The target is a lipocalin-like domain-containing protein from Segatella copri, possibly just one domain of it.

Target sequence: MKTNIVGTWELTHIKGWYWADDEDESHITVDKSPESDDKFRFSLNANGGCIWYDYDAGTWKSYSGITKYELNANILIIKDSYSSGDETDWQTCKRFKIVSIKGNTMICTVCLMDEGDTERLHLRKDKY

Starting nanobody, numbered sequentially along the chain: EVQLVESGGGLVQAGGSLRLSCVASGIIFKFSAMAWYRQPPGNERDWVATIESRRTKYADSVKGRFTVSRDNAKNTLYLQMNSLEPEDTATYYCWDPNGDIWGQGTLVTVSS

All structures and binding changes here are computed predictions, with nothing measured in a lab.

Would swapping the binder's Phe31 to Glu strengthen its predicted grip? This CDR1 ring packs against the target's Leu11, Ile14, Asp38, Phe40 and Leu121. No, the modelled grip is far weaker, and the starting design remains the incumbent, the best so far. No reliable pose emerges, probably because a carboxylate is ill-suited to a mostly greasy pocket with an acid at its edge.

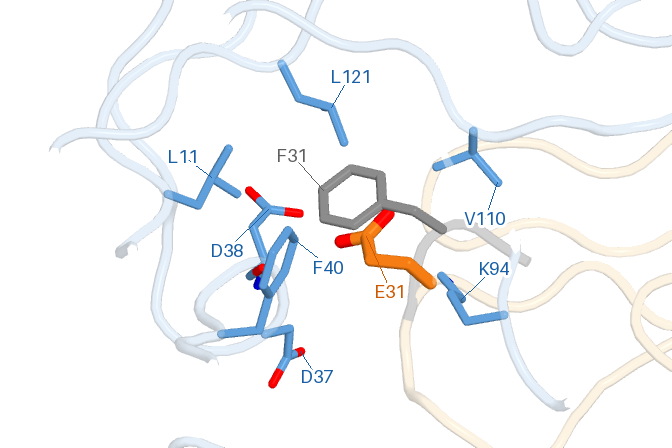
Phe31 to Glu near the target's Leu11, Phe40 and Leu121, with the old side chain gray, the new one orange and target residues blue. These views use one predicted model apiece and draw its polar contacts as dashes; a bond that most other predictions lack is treated as absent in the text.

Is the Ser32 to Tyr variant predicted to bind more strongly or more weakly than the incumbent? This CDR1 serine hydrogen-bonds to the target's Lys94. Far more weakly. The complex cannot be placed with confidence, which suggests there is too little room here for a ring.

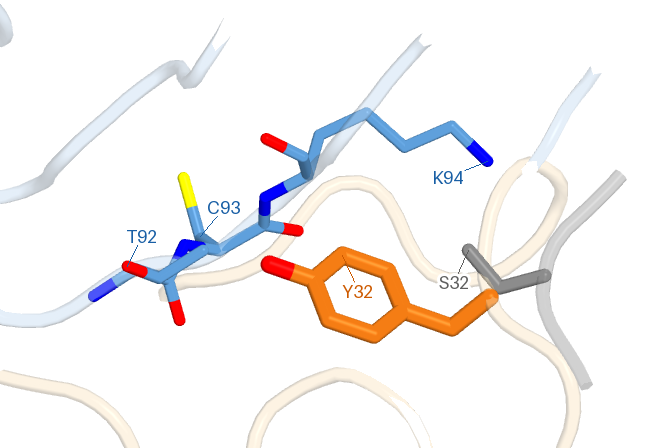
Ser32 to Tyr, laid onto the incumbent's pose beside the target's Thr92, Cys93 and Lys94.

If you tried Phe29 to Trp, Lys30 to Ser and Asn98 to Asp together, what prediction would you anticipate? In CDR1, Phe29 has no steady partner, while Lys30 forms a salt bridge with the target's Asp54 and hydrogen-bonds to Lys39 and Lys94. Asn98, in CDR3, hydrogen-bonds with the target's Arg95. Essentially no change, so the incumbent stays. Trp29 packs among target residues including Phe40, Trp52 and Phe96, Ser30 bonds to Asp38, and Asp98 pairs with Arg95. These gains may offset the lysine's lost contacts.

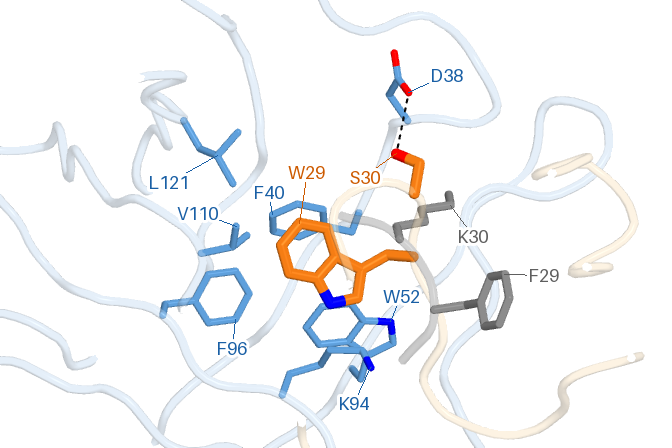
Lys30 to Ser and Phe29 to Trp near the target's Asp38, Phe40, Trp52 and Phe96.

Will Ile28 to Asp, Ser32 to Gly and Glu52 to Arg let the binder engage more strongly in the model? Ile28 in CDR1 lies against the target's Trp52, Ile78, Cys93 and Lys94, and Ser32 bonds to Lys94. Glu52 in CDR2 touches the target's Leu112, close to the like-charged Asp114. No, about as strongly, and none is kept. Asp28 pairs with the target's Lys94 but sits near Asp54, Gly32 makes little contact, and Arg52 pairs with Glu115 and Asp117. New salt bridges may merely compensate for lost packing.

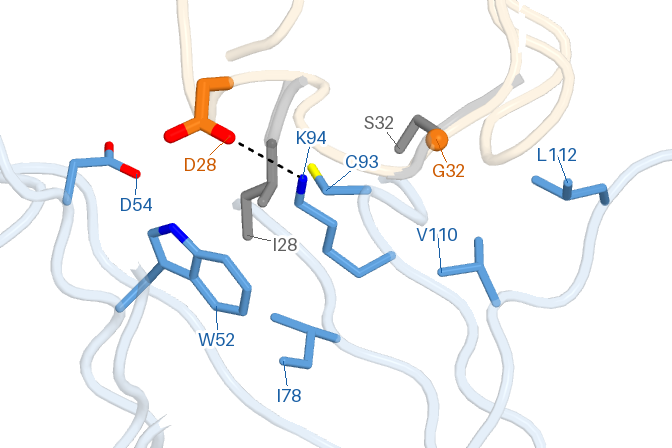
Ile28 to Asp and Ser32 to Gly near the target's Trp52, Asp54, Lys94 and Val110.

Would Ala33 to Ser, at a CDR1 position resting on the target's Met113, tighten the computed grip? No, it stays roughly where it was. Serine rests on the same methionine, and its hydroxyl apparently adds nothing useful.

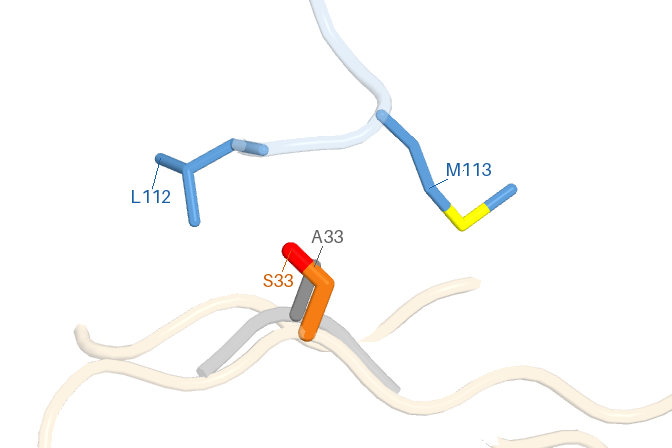
Ala33 to Ser beside the target's Leu112 and Met113.

Is Tyr58 to Asp a stronger or weaker predicted binder? This CDR2 tyrosine hydrogen-bonds through its backbone to the target's Asp22. Neither, it is about on par with the incumbent. The bond goes and two acids end up close together, so this contact probably matters little.

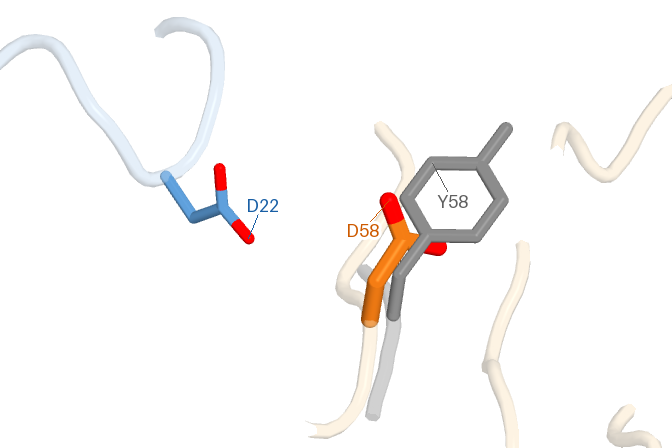
Tyr58 to Asp beside the target's Asp22.

What would you expect the model to make of Ile28 to Val, which shortens the side chain lying on the target's Trp52, Ile78, Cys93 and Lys94? Essentially no change. Valine only grazes Lys94, but the binder's neighboring Ile27 now packs on the target's Trp52, perhaps covering the loss.

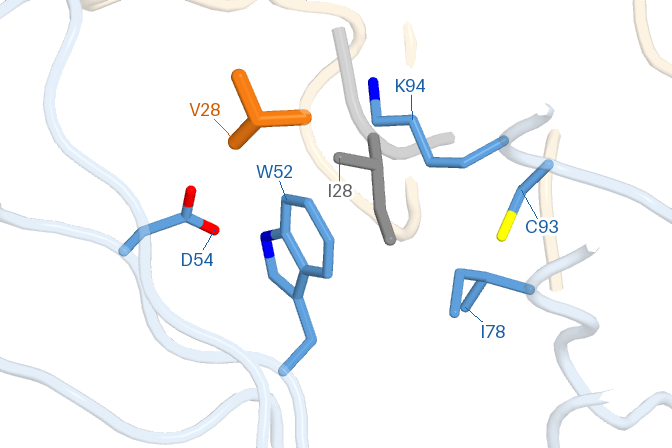
Ile28 to Val near the target's Trp52, Ile78, Cys93 and Lys94.

Will Phe31 to Trp, enlarging the ring in the target's Leu11, Phe40 and Leu121 pocket, give stronger predicted engagement? No, about the same. Tryptophan keeps the packing, reaches the target's Val110 and bonds to the backbone of Asp38, while the binder's Lys30 loses its salt bridge. The pocket seems to accept a larger aromatic without rewarding it.

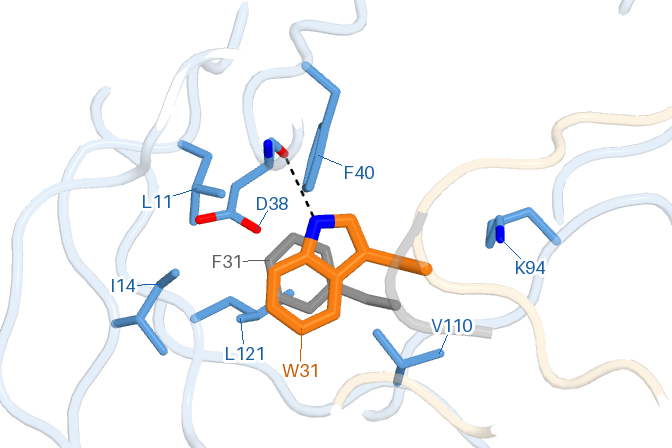
Phe31 to Trp among the target's Leu11, Asp38, Phe40, Val110 and Leu121.

Would Thr56 to Asn, Asn98 to Trp and Gly99 to Lys strengthen the modelled hold? Thr56 in CDR2 brushes the target's Asp22. In CDR3, Asn98 bonds with the target's Arg95, and Gly99 skims Gln91 and Thr92. No, they weaken it greatly, leaving no trustworthy pose. Added bulk and positive charge near the target's Lys94 and Arg95 are plausible causes, though the three swaps cannot be separated.

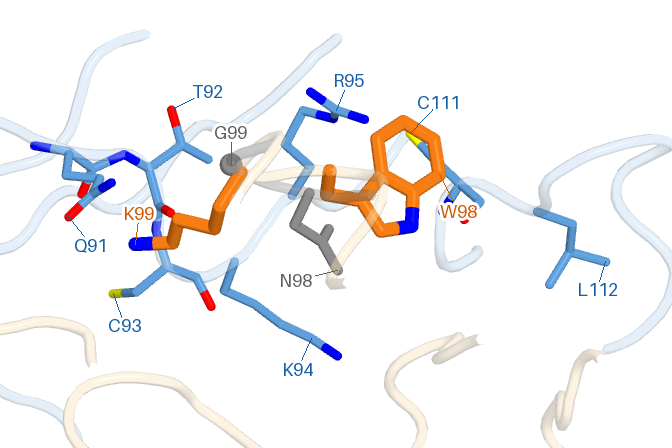
Asn98 to Trp and Gly99 to Lys, laid onto the incumbent's pose along the target's Gln91 to Arg95 stretch.

Does Tyr58 to Asn, where the binder's backbone bonds to the target's Asp22, make a stronger or weaker predicted binder? Neither, it is level with the incumbent. The bond survives, as one might expect of a contact that does not use the side chain.

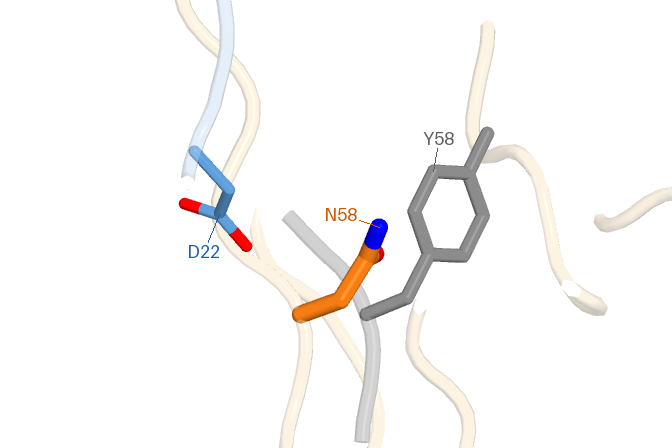
Tyr58 to Asn beside the target's Asp22.

If you combined Lys30 to Ser, Ser32 to Arg and Asn98 to Trp, what computed outcome would you anticipate? The old residues bond to the target's Lys39, Asp54, Lys94 and Arg95 between them. A decline, with no dependable pose. Ser30 was tolerated in an earlier combination, so suspicion leans toward the two large newcomers, with Arg32 also bringing positive charge near the target's Lys94.

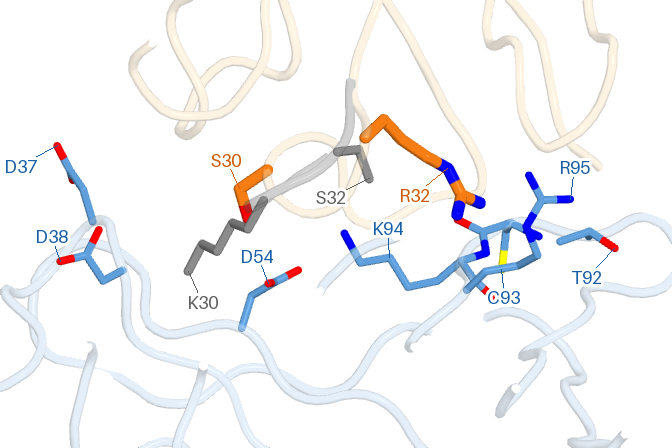
Lys30 to Ser and Ser32 to Arg, laid onto the incumbent's pose near the target's Asp38, Asp54 and Lys94.

Will Tyr58 to Ala, trimming the residue whose backbone meets the target's Asp22, make the modelled binder engage more strongly? No, about as strongly. Alanine has no lasting contact with the target. With Asp, Asn and Ala all neutral, this position looks peripheral.

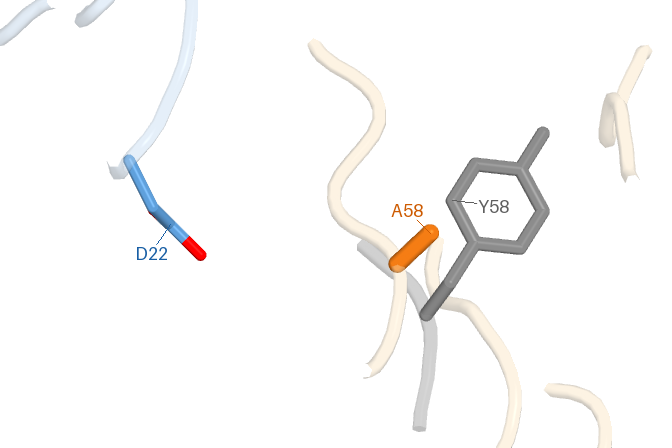
Tyr58 to Ala beside the target's Asp22.

Would Gly99 to Ser, where CDR3 lightly touches the target's Gln91 and Thr92, firm up the predicted grip? No, binding stays roughly where it was. Serine touches the same pair just as lightly, so a small side chain seems to fit without contributing.

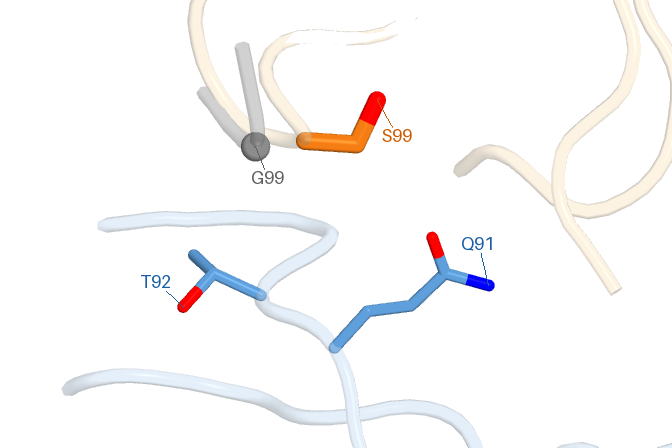
Gly99 to Ser beside the target's Gln91 and Thr92.

Is a variant with Glu52 to Ile, Arg55 to Lys and Asn98 to Asp predicted to be stronger or weaker? Glu52 lies on the target's Leu112 near Asp114, Arg55 in CDR2 packs on Trp19, and Asn98 bonds with Arg95. Stronger, and it becomes the incumbent, carrying all three swaps forward.

Ile52 packs on the target's Leu112 and Met113 without the charge conflict. Lys55 lies against the target's Tyr18 and Trp19 and forms salt bridges with Asp22, Asp114 and Asp117, while Asp98 settles against Lys94 and Arg95. Better matching of charge and hydrophobic surface is the likely reason, but this trial cannot credit any one swap.

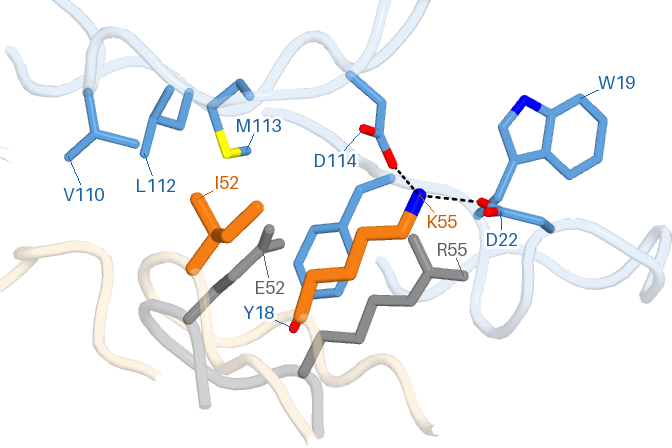
Arg55 to Lys and Glu52 to Ile near the target's Tyr18, Trp19, Asp22, Leu112, Met113 and Asp114.

If you tried Pro97 to Asp, at a CDR3 position now packing on the target's Leu112, what prediction would you anticipate? An improvement, and the swap joins the incumbent. Asp97 keeps the Leu112 contact and adds a salt bridge to the target's Arg95, while the binder's Asp98 now pairs with both Lys94 and Arg95. Two adjacent acids appear to complement these two bases well.

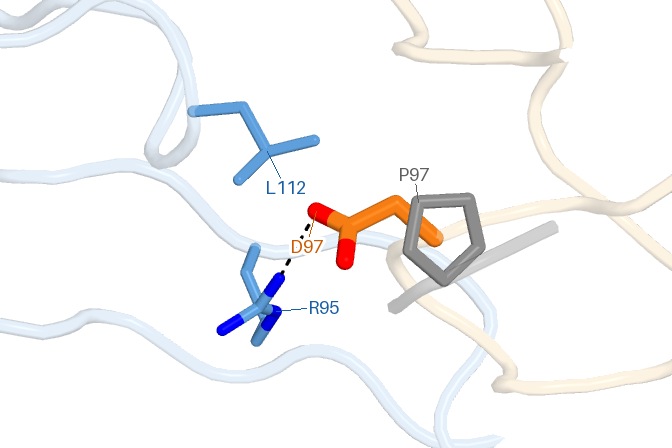
Pro97 to Asp beside the target's Arg95 and Leu112.

Will Asp98 to Tyr let the binder engage more strongly in the prediction? The aspartate forms salt bridges with the target's Lys94 and Arg95 and bonds to the backbone of Arg95. No, far less strongly, so Asp98 stays. Tyrosine packs along the target's Thr92 to Arg95 stretch and bonds to Lys94, but both salt bridges vanish. Broader packing apparently cannot replace the charge pairing.

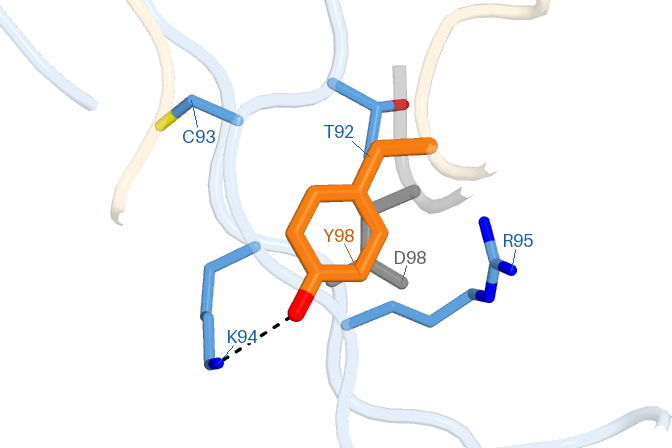
Asp98 to Tyr along the target's Thr92, Cys93, Lys94 and Arg95.

Would Phe31 to Tyr strengthen the computed grip? The phenylalanine still sits among the target's Leu11, Ile14, Asp38, Phe40 and Leu121. Yes, it does, and Tyr31 is carried forward. The ring keeps most of its packing, trading Ile14 for Val110, and gains a hydrogen bond to Asp38. Nearby, the binder's Ile27 takes over packing from Ile28. Tyrosine probably suits a pocket that is hydrophobic but has a polar edge.

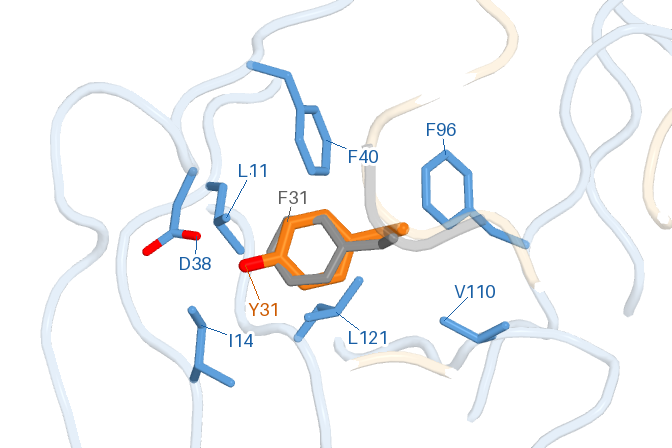
Phe31 to Tyr among the target's Leu11, Asp38, Phe40, Val110 and Leu121.

Do Lys30 to Ser, Ser32 to Tyr and Ala33 to Ser give a stronger or weaker predicted binder? Lys30 holds the target's Lys39, Asp54 and Lys94, Ser32 now only grazes Lys94 and Val110, and Ala33 rests on Leu112. Far weaker, so the incumbent stands. Ser30 merely brushes the target's Asp37 and Asp38, Tyr32 leans on Lys94, and Ser33 loses steady contact. Tyr32 is a likely suspect, given its earlier showing alone, though the lost salt bridge may contribute.

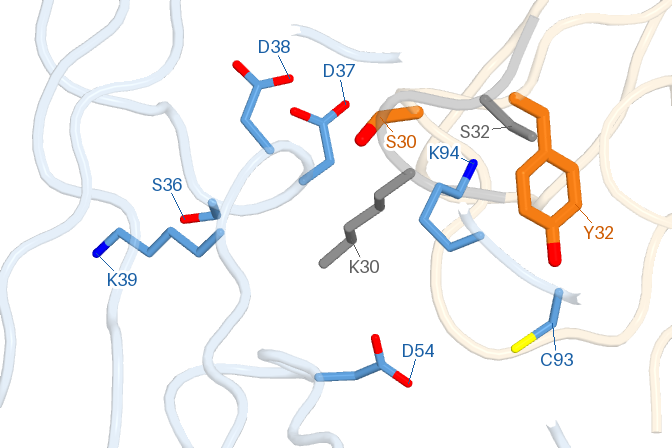
Lys30 to Ser and Ser32 to Tyr near the target's Asp37, Asp38, Asp54 and Lys94.

If you tried Ile28 to Tyr, Arg54 to Gln and Gly99 to Tyr, what would you expect of the modelled binding? Ile28 and Gly99 bond through their backbones to the target's Lys94 and Gln91 respectively, and Arg54 in CDR2 packs on Tyr18 near the like-charged Lys32. A steep decline, and none is kept. The model finds no convincing pose. Two new rings may crowd places where the backbone approaches the target, but there are no contacts to confirm this.

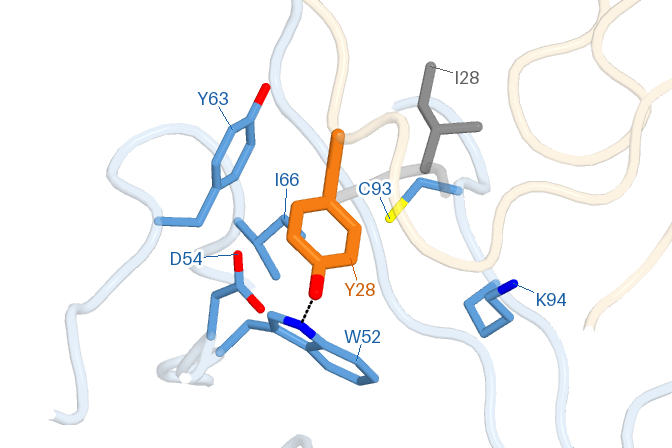
Ile28 to Tyr near the target's Trp52, Tyr63, Cys93 and Lys94.

The best design overall carries Phe31 to Tyr, Glu52 to Ile, Arg55 to Lys, Pro97 to Asp and Asn98 to Asp. It is predicted to bind far better than the starting nanobody, although its modelled interface is only moderately confident.

Final sequence: EVQLVESGGGLVQAGGSLRLSCVASGIIFKYSAMAWYRQPPGNERDWVATIISRKTKYADSVKGRFTVSRDNAKNTLYLQMNSLEPEDTATYYCWDDDGDIWGQGTLVTVSS

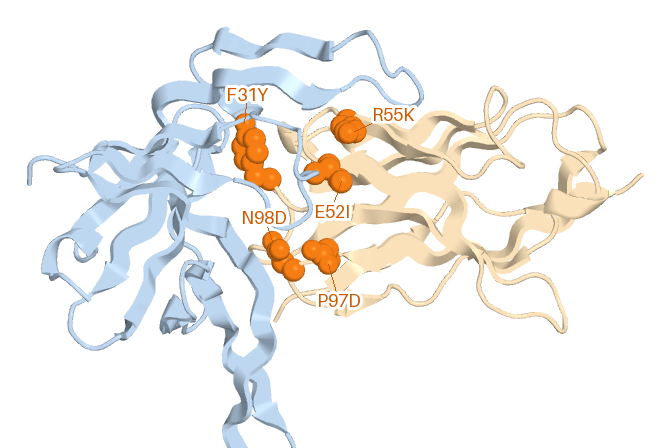
The final complex, with the target pale blue, the binder pale orange and the side chains that differ from the start as orange spheres.

Against this target, the predictions favor an aromatic residue at binder position 31, filling the pocket of Leu11, Phe40, Val110 and Leu121, with tyrosine preferred and able to bond to Asp38. They also favor acids at binder positions 97 and 98, facing the target's Lys94 and Arg95. In CDR2 they support a hydrophobic residue at 52, against the target's Leu112 and Met113, and lysine at 55, toward Asp114 and Asp117, although those two were tested only as part of a group. The binder's Ile27 and Lys30 add packing on the target's Trp52 and a salt bridge to Asp54, while position 58 tolerates varied side chains.

The predictions argue against an acid at binder position 31, a bulky residue at 32 and an aromatic ring at 98. Less certainly, since the evidence comes from combined swaps, they also discourage a ring at 28 and large side chains at 99.